# Mutating a minibinder against a DUF1801 protein

The binder covered a surface of strands, loops and part of a helix on a DUF1801 domain-containing protein from a Chloroflexota bacterium. Aromatic and aliphatic side chains lay there among acidic, basic and neutral polar groups.

Target sequence: MNSKITPAEFLNAYPPPLRELANALRMFVKEIVPDAVEGVNGWGLLAYRVQMGKKSAYWGWIGADGDHAHLGFEYGILLHDPKNLLEGHNLRQVRYVTIRHPREIRKRDFAKLVRQAVEIAQRSDKRALLKLEQDARGI

Starting minibinder, 81 residues: MFEALKKLFEEIKKAFKEDKKKLKELLEKFIKEYPDVIEILKKYAGISSSLNVEDIDESFLWKLEDAIDIYIAKEKKKLKQ

Backbone model:
Amino acid sequence: MNSKITPAEFLNAYPPPLRELANALRMFVKEIVPDAVEGVNGWGLLAYRVQMGKKSAYWGWIGADGDHAHLGFEYGILLHDPKNLLEGHNLRQVRYVTIRHPREIRKRDFAKLVRQAVEIAQRSDKRALLKLEQDARGI
Amino acid sequence: MFEALKKLFEEIKKAFKEDKKKLKELLEKFIKEYPDVIEILKKYAGISSSLNVEDIDESFLWKLEDAIDIYIAKEKKKLKQ
């Protein structure tokens, strides 16, 4: 596993329909979080971090497979989601939204999720919050 | 089939607590032996960091466990025809 590839090279490895979906999500993230630290990590994911002085905190990723793309949220279990847009409720921590077409990007609603994800990633108590939430849900 | 997978995961959990050198060895073994689980992990869990064992935390173990659960469920569904 080697993380030397660029985001553009990562996207170009997708077949064109998946590339279009992943790129639509990438452009959306750039619009909402223009200063996001973007990179392809050692696992081959397009990963997003927020800069915190000399350190950064991971908050999300983009990936595509089959007929869809995901925008994922590292601390997804902690997000306030009154419109029930998040998927992955069988997972202990992470959540995601799925698109099968670029028009499915609900910019206002997804932006609220992204802003929360970025804010939570910056919290010093995020791990304690995770454990409390998982305990409350019995997971 | 799933016994070996579950046993390897239990070894990883134990090594996480006790022996970082062994943890690295076991994760490398897992990646080689269970690539389909790793693909599920990539799709649903978004791993934040390199394979540097000093950076692996409890959250990574939760994500790996979720990926294993998904993998097992998918394989059981195939067996039911």

Every structure and every effect on binding described here was computed rather than measured.

The binder met the target through its third helix, its fourth helix and the loop between them. Each candidate was made from, and compared with, the best design so far, called the template.

## Ser59Thr and Asp66Trp

Combining Ser59Thr and Asp66Trp in the fourth helix sharply decreased predicted affinity. Binder Ser59 had hydrogen-bonded to target Gln93, while Asp66 had rested against target Leu91 and held Arg92 by both a salt bridge and a hydrogen bond to its backbone. Tryptophan could not supply that charge, a plausible reason why the candidate had no reliable placement.

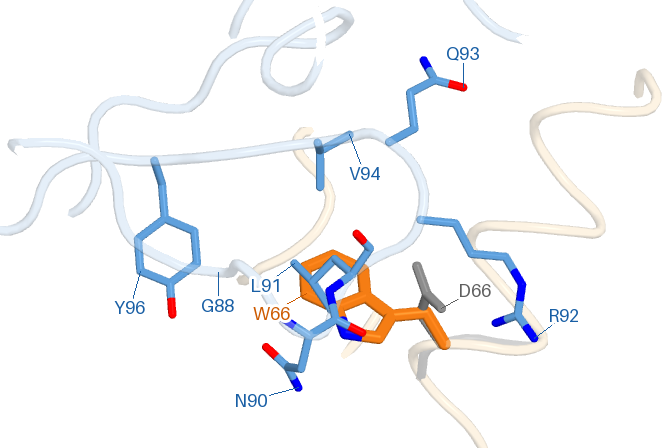
Asp66Trp is overlaid on the template's pose near target Leu91 and Arg92, with the old side chain gray, the new one orange and target residues blue. The close-ups each come from a single predicted structure, whose polar contacts are dashed; a bond that most other predictions lack is treated as absent in the text.

## Tyr44Ile and Ser59Arg

Tyr44Ile with Ser59Arg was predicted to weaken binding greatly. From the third helix, binder Tyr44 had lain against target His70 and Tyr96. Its ring was removed just as a long, charged arginine replaced the small serine beside target Gln93. No dependable arrangement emerged, and either mutation could have been responsible.

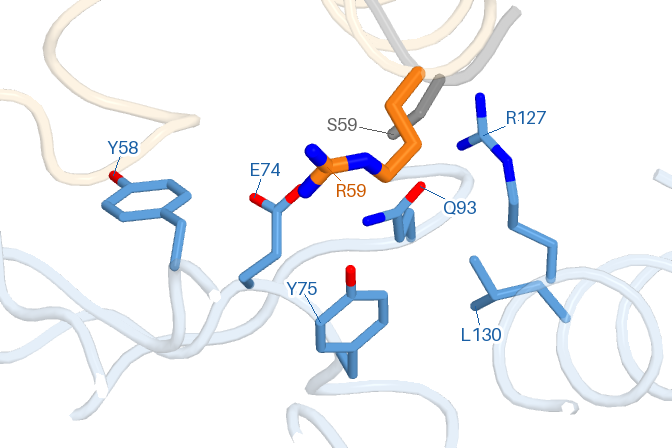
Ser59Arg is overlaid on the template's pose near target Glu74, Gln93 and Arg127.

## Ile47Pro

The loop mutation Ile47Pro increased predicted affinity, and this candidate became the template. The isoleucine had touched target Trp43 and made a backbone hydrogen bond to Asn41, whereas proline only grazed target Asn41, Leu45 and Tyr58. Binder Gly46 also lost its hydrogen bond to target Tyr58. The contacts did not explain the gain, though proline's ring may have restricted the loop to a useful shape.

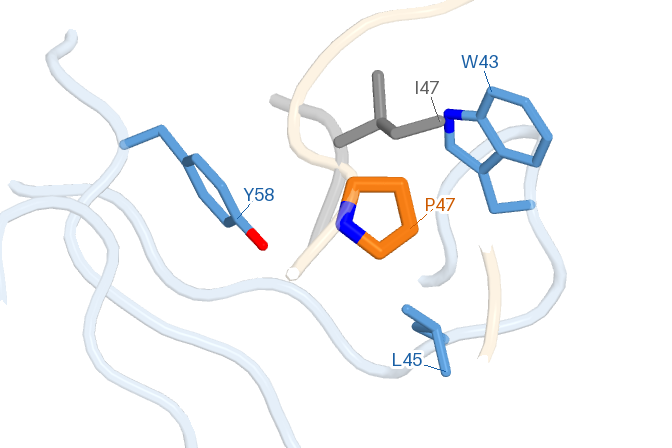
Ile47Pro is shown with target Trp43, Leu45 and Tyr58.

## Lys42Tyr and Ser48Met

With Lys42Tyr and Ser48Met, predicted affinity decreased. In the third helix, tyrosine leaned on target Trp43 as lysine had. In the loop, methionine gained contact with that ring and a backbone hydrogen bond to target Asn41, but serine's hydrogen bond to target Glu74 disappeared. The added packing may not have repaid that polar loss.

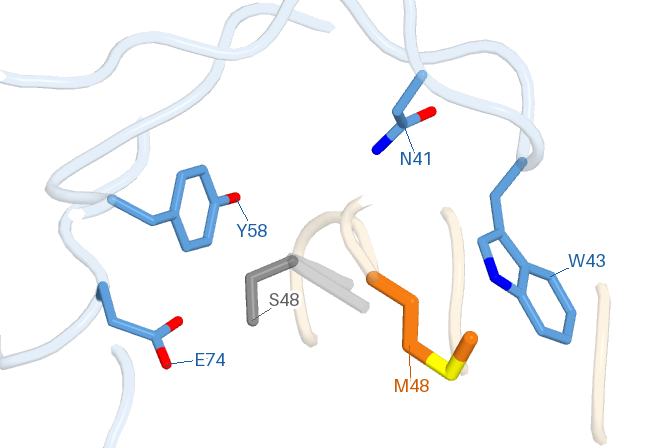
Ser48Met appears among target Asn41, Trp43, Tyr58 and Glu74.

## Ser48Ala, Glu58Asp and Lys63Phe

Ser48Ala, Glu58Asp and Lys63Phe together brought a large decrease in predicted affinity and left the binder's placement uncertain. Target Glu74 had received a hydrogen bond from binder Ser48 and a salt bridge from Lys63, and neither nonpolar replacement could offer these. Shortening binder Glu58 may also have strained its salt bridge to target Lys131.

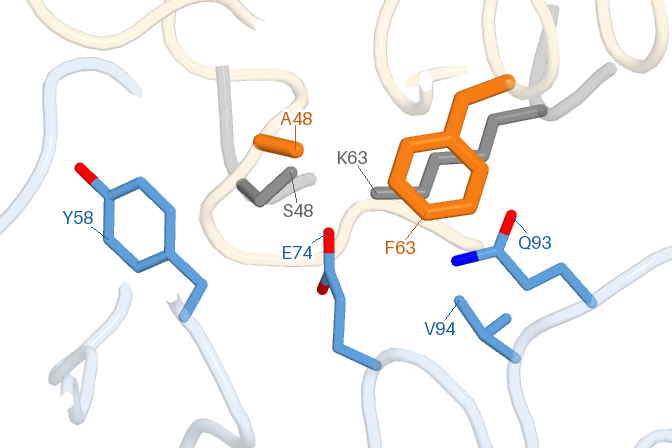
Lys63Phe and Ser48Ala are drawn with target Tyr58, Glu74, Gln93 and Val94.

## Lys43Tyr, Ser59Leu and Phe60Leu

The candidate carrying Lys43Tyr, Ser59Leu and Phe60Leu was predicted to bind far more weakly and could not be placed reliably. Binder Lys43 had paired with target Asp65, and binder Ser59 with target Gln93, while Phe60 had no consistent partner. Losing the two polar links offered a likely explanation.

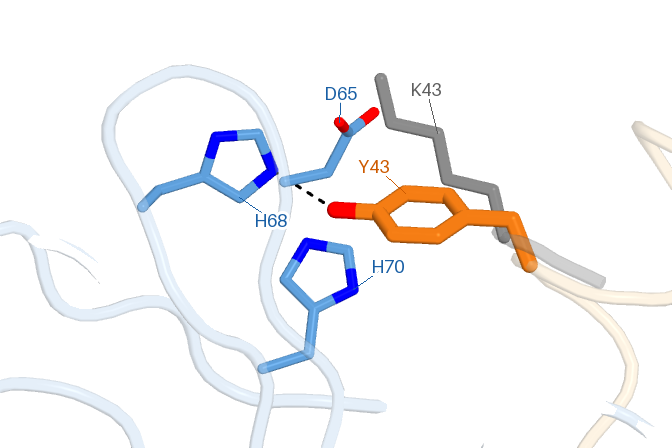
Lys43Tyr is shown beside target Asp65, His68 and His70.

## Asp66Ser

On its own, Asp66Ser greatly decreased predicted affinity, leaving no trustworthy model of the complex. Serine is small, so crowding was an unlikely cause. The result pointed instead to a need for aspartate's carboxylate, a group able both to pair with the charge of target Arg92 and to accept a hydrogen bond from its backbone.

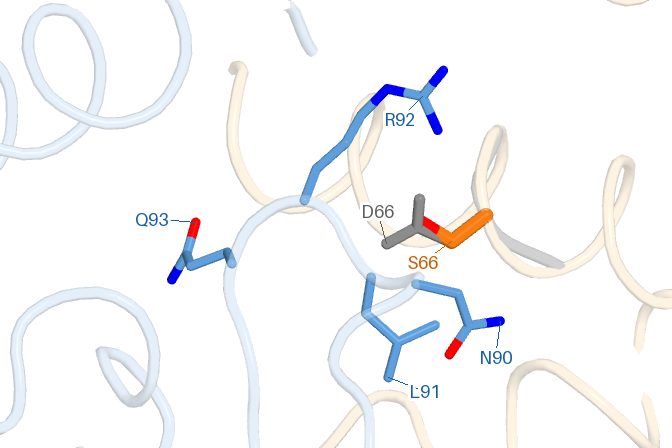
Asp66Ser is overlaid on the template's pose beside target Asn90, Leu91, Arg92 and Gln93.

## Pro47Ser and Trp62Phe

Pro47Ser and Trp62Phe were predicted to strengthen binding, and both were carried forward. Serine hydrogen-bonded through its backbone to target Asn41 and Tyr58, and both touched and hydrogen-bonded to Trp43. In the fourth helix, phenylalanine covered less of the target than tryptophan but still met Arg92 and Gln134. Binder Phe60 also settled against target Trp43. Neither mutation could be credited separately.

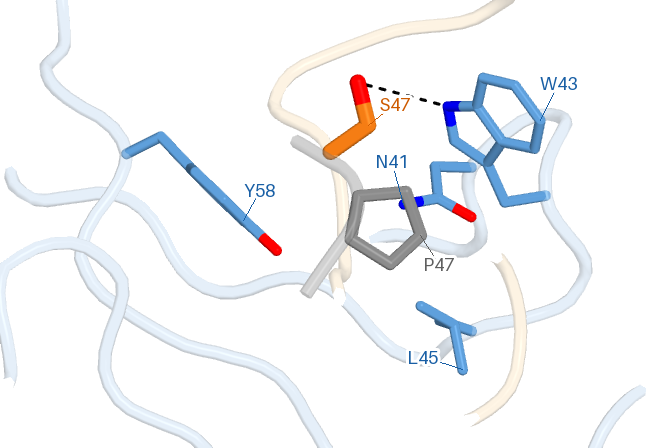
Pro47Ser appears with target Asn41, Trp43, Leu45 and Tyr58.

## Asp66Tyr, Asp69Glu and Ile70Gln

After Asp66Tyr, Asp69Glu and Ile70Gln, predicted affinity fell steeply and the binding mode was unresolved. Both aspartates had formed salt bridges with target Arg92, while the isoleucine had only brushed target Asn90 and Leu91. Glutamate preserved the charge at binder position 69, so, given the result for Asp66Ser, losing Asp66 was the likeliest cause.

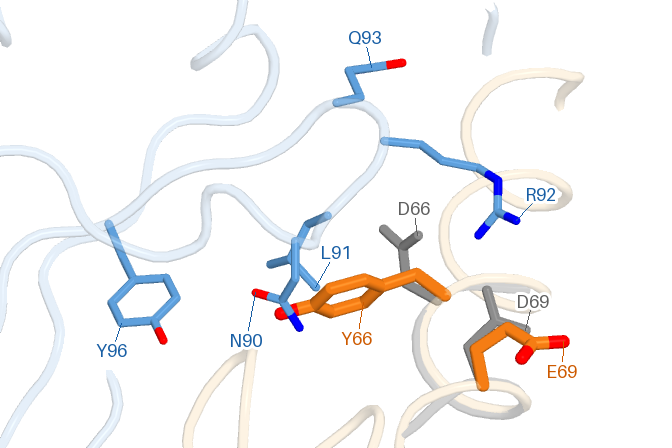
Asp66Tyr and Asp69Glu are overlaid on the template's pose near target Leu91 and Arg92.

## Ser47Arg, Asp57Asn and Phe60Leu

Introducing Ser47Arg, Asp57Asn and Phe60Leu decreased predicted affinity. Of serine's contacts, arginine kept only the backbone hydrogen bond to target Asn41. Neutral asparagine gave up the loop's salt bridge to target Arg127, and leucine lacked phenylalanine's steady contact with target Trp43. Any of these losses could have contributed.

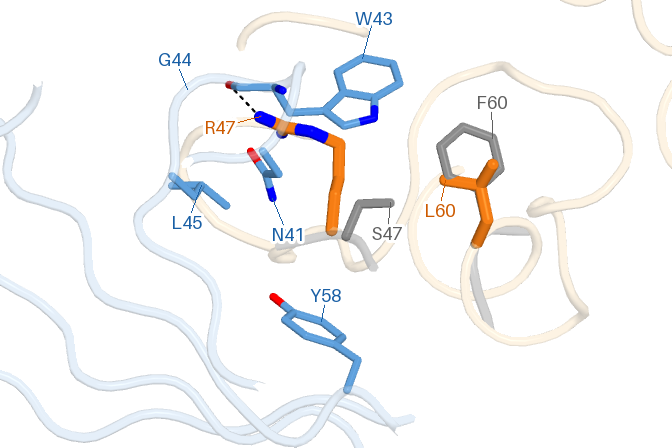
Ser47Arg and Phe60Leu are shown around target Asn41, Trp43 and Tyr58.

## Phe60Tyr, Lys63Arg and Glu65Leu

Phe60Tyr, Lys63Arg and Glu65Leu were predicted to weaken binding severely. Tyrosine still met target Trp43 and arginine still paired with target Glu74, but leucine touched target Arg92 without glutamate's salt bridge. The binder also shifted, breaking its links to target Asp65 and Asn41, so the cost may have spread well beyond the mutated helix.

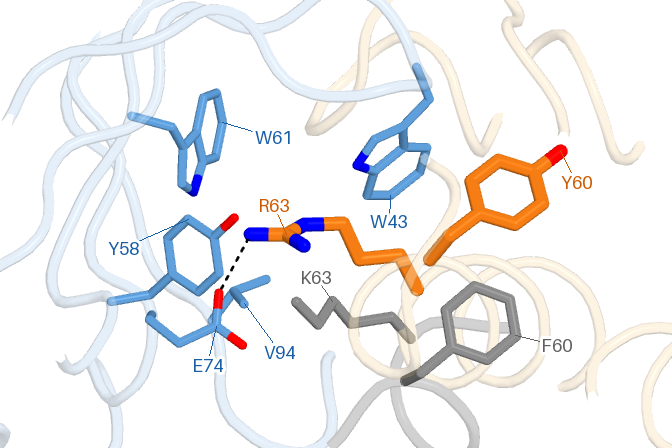
Lys63Arg and Phe60Tyr are drawn with target Trp43, Glu74 and Val94.

## Leu41Lys, Lys42Met and Asp69Ala

For Leu41Lys, Lys42Met and Asp69Ala, the decrease in predicted affinity was large, and no convincing placement was found. Binder Leu41 and Lys42 had both rested on target Trp43. Putting a charge in place of leucine may have spoiled that hydrophobic contact, while alanine removed one of the acids around target Arg92.

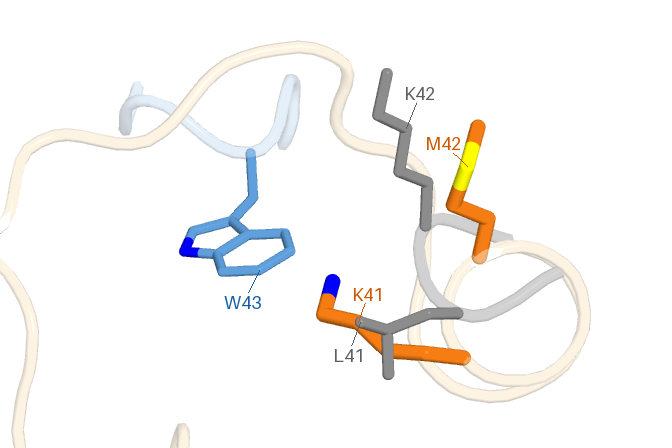
Lys42Met and Leu41Lys are shown next to target Trp43.

## Leu51Ala and Lys63Met

Pairing Leu51Ala with Lys63Met sharply lowered predicted affinity. Alanine in the loop still reached target Trp43, but uncharged methionine lost the salt bridge to target Glu74 and lay against Trp61 instead. The binder shifted and formed new backbone hydrogen bonds, which apparently did not compensate for its lost links to target Glu74, Asp65 and Asn41.

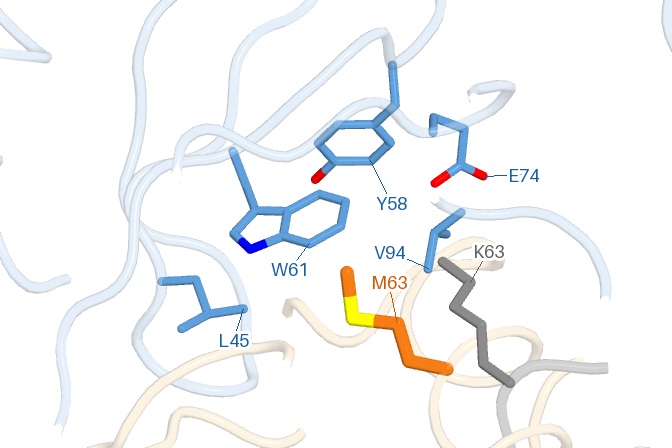
Lys63Met appears among target Tyr58, Trp61, Glu74 and Val94.

## Ser47Gly and Phe62Asn

Ser47Gly with Phe62Asn left predicted affinity about the same, so the template was kept. Glycine made only glancing contacts in place of serine's hydrogen bonds. Asparagine stayed against target Arg92 and exchanged contact with Gln134 for a hydrogen bond to Gln93. Both positions may have been tolerant, or a gain may have offset a loss.

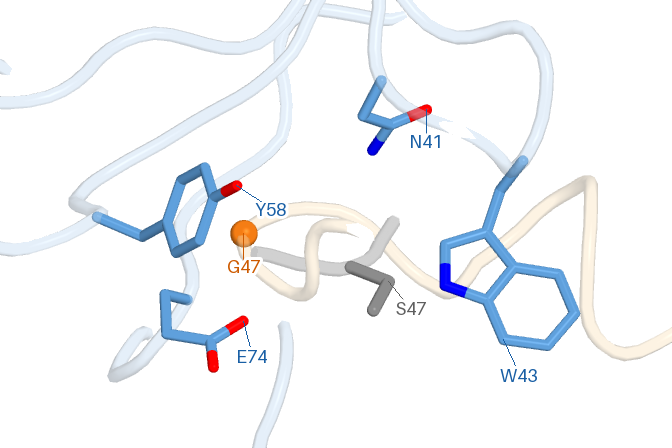
Ser47Gly is drawn with target Asn41, Trp43, Tyr58 and Glu74.

## Tyr44Thr, Ala45Leu and Ser47Pro

Together, Tyr44Thr, Ala45Leu and Ser47Pro greatly increased predicted affinity, giving a new template. Threonine kept contact with target Tyr96 but let go of His70. Where alanine had only skimmed the surface, leucine reached from the loop to target Leu91. Proline retained the backbone hydrogen bond to target Asn41 and nestled against the target's Trp43 and Leu45. Better hydrophobic packing on a stiffer loop was a reasonable explanation, though each mutation's share remained unknown.

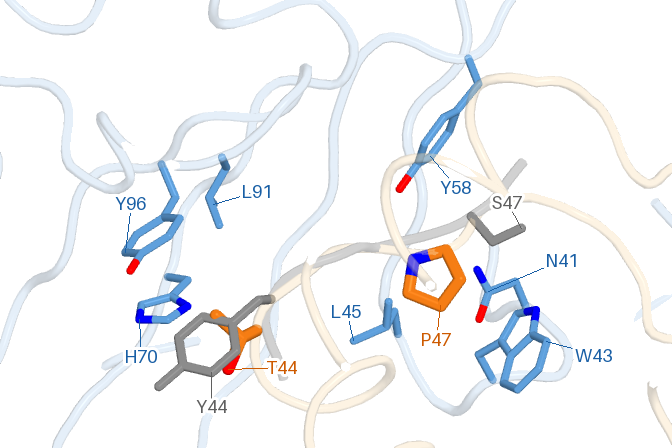
Ser47Pro and Tyr44Thr are shown with target Asn41, Trp43, Leu45, His70 and Tyr96.

## Gly46Pro and Asp66Trp

Gly46Pro plus Asp66Trp was predicted to weaken binding drastically. Glycine's backbone hydrogen bond to target Tyr58 vanished, as did aspartate's hold on target Arg92. The binder adopted a different pose, with proline against target Leu45 and Trp61 and tryptophan against target Leu130. This fitted the idea that Asp66 anchored the fourth helix, although proline may also have distorted the loop.

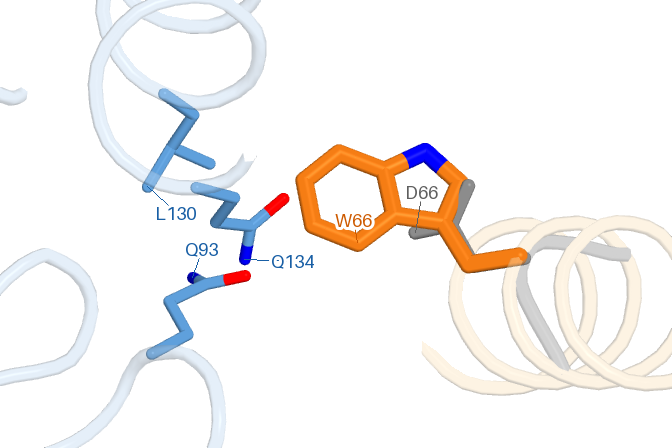
Asp66Trp is shown near target Gln93, Leu130 and Gln134, with the template overlaid on the new pose.

## Leu51Tyr

Leu51Tyr made little difference to predicted affinity and was not carried forward. Both side chains lay against target Trp43, suggesting that an aromatic ring offered no advantage over leucine at this loop position.

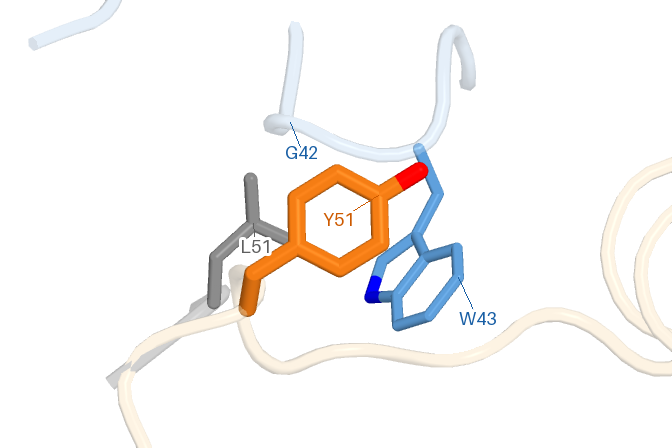
Leu51Tyr appears beside target Gly42 and Trp43.

## Ser48Pro and Ser49Glu

The neighboring mutations Ser48Pro and Ser49Glu decreased predicted affinity. Glutamate gained a salt bridge to target Arg49 but lost the backbone hydrogen bond to target Trp43. Proline gave up contact with target Tyr58, and binder Thr44 parted from target Tyr96. The new charge pair seemed to be worth less than the loop's previous fit.

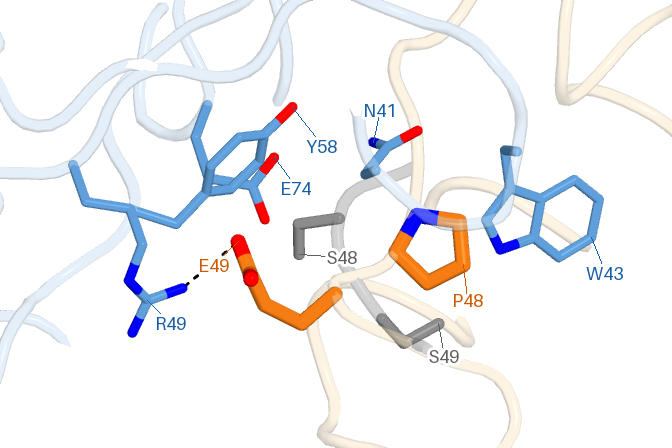
Ser49Glu and Ser48Pro are drawn with target Asn41, Trp43, Arg49 and Tyr58.

## Ser49Asn and Glu65Asp

Ser49Asn and Glu65Asp were predicted to weaken binding. Asparagine preserved the backbone hydrogen bond to target Trp43. The shorter acid kept its salt bridge to target Arg92 but no longer packed against it, and binder Ser59 lost a hydrogen bond to target Arg127. Length as well as charge may therefore have mattered at binder position 65.

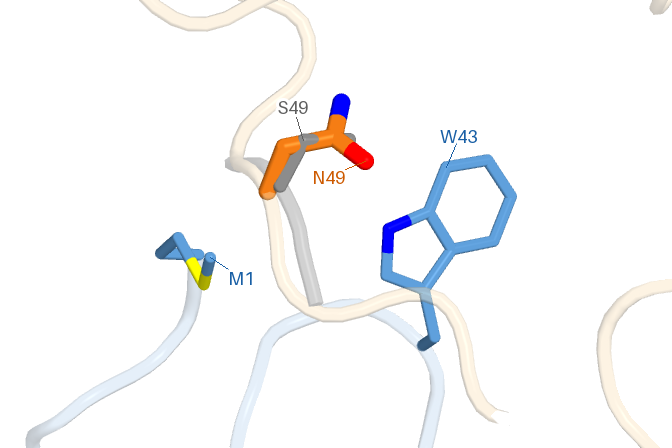
Ser49Asn is shown with target Met1 and Trp43.

## The resulting design

The best design overall came from the Tyr44Thr, Ala45Leu and Ser47Pro candidate. It differed from the start by Tyr44Thr, Ala45Leu, Ile47Pro and Trp62Phe, had a confidently modelled interface, and was predicted to bind far more strongly.

Final sequence: MFEALKKLFEEIKKAFKEDKKKLKELLEKFIKEYPDVIEILKKTLGPSSSLNVEDIDESFLFKLEDAIDIYIAKEKKKLKQ

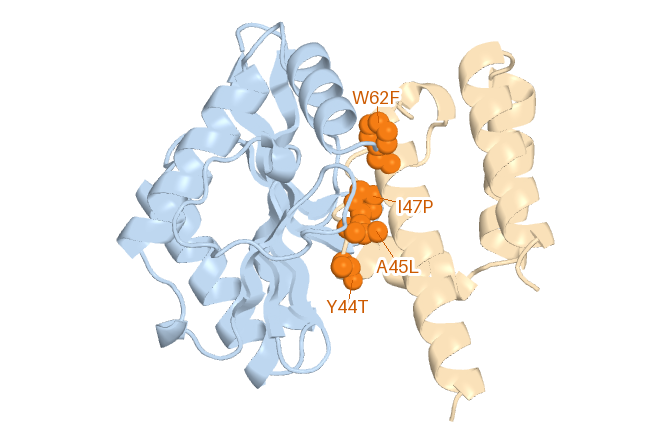
The whole final complex shows the target in pale blue and the binder in pale orange, with side chains that differ from the start as orange spheres.

## What this target wanted from a binder

The predictions favored acidic side chains around target Arg92, supplied by binder Glu65, Asp66 and Asp69. The evidence was clearest for Asp66, since every candidate that replaced it fared far worse, including a single mutation. Favored designs also kept binder Lys63 opposite target Glu74, binder Lys43 opposite target Asp65, and the small, polar Ser59 beside target Gln93, though these were only tested in combinations.

Target Trp43 formed the hydrophobic center, surrounded by binder Leu41, Lys42, Pro47, Leu51 and Phe60. Nearby, the predictions favored binder Thr44, Leu45 and Pro47 as a set, with Gly46, Ser48 and Ser49 retained in a loop that hydrogen-bonded to the target through its backbone. Binder positions 51 and 62 allowed some variety.

The changes to avoid, by these predictions, were removing the charged partners of target Arg92, Glu74 and Asp65, enlarging binder Ser59, and trading the loop's fit for an isolated new contact.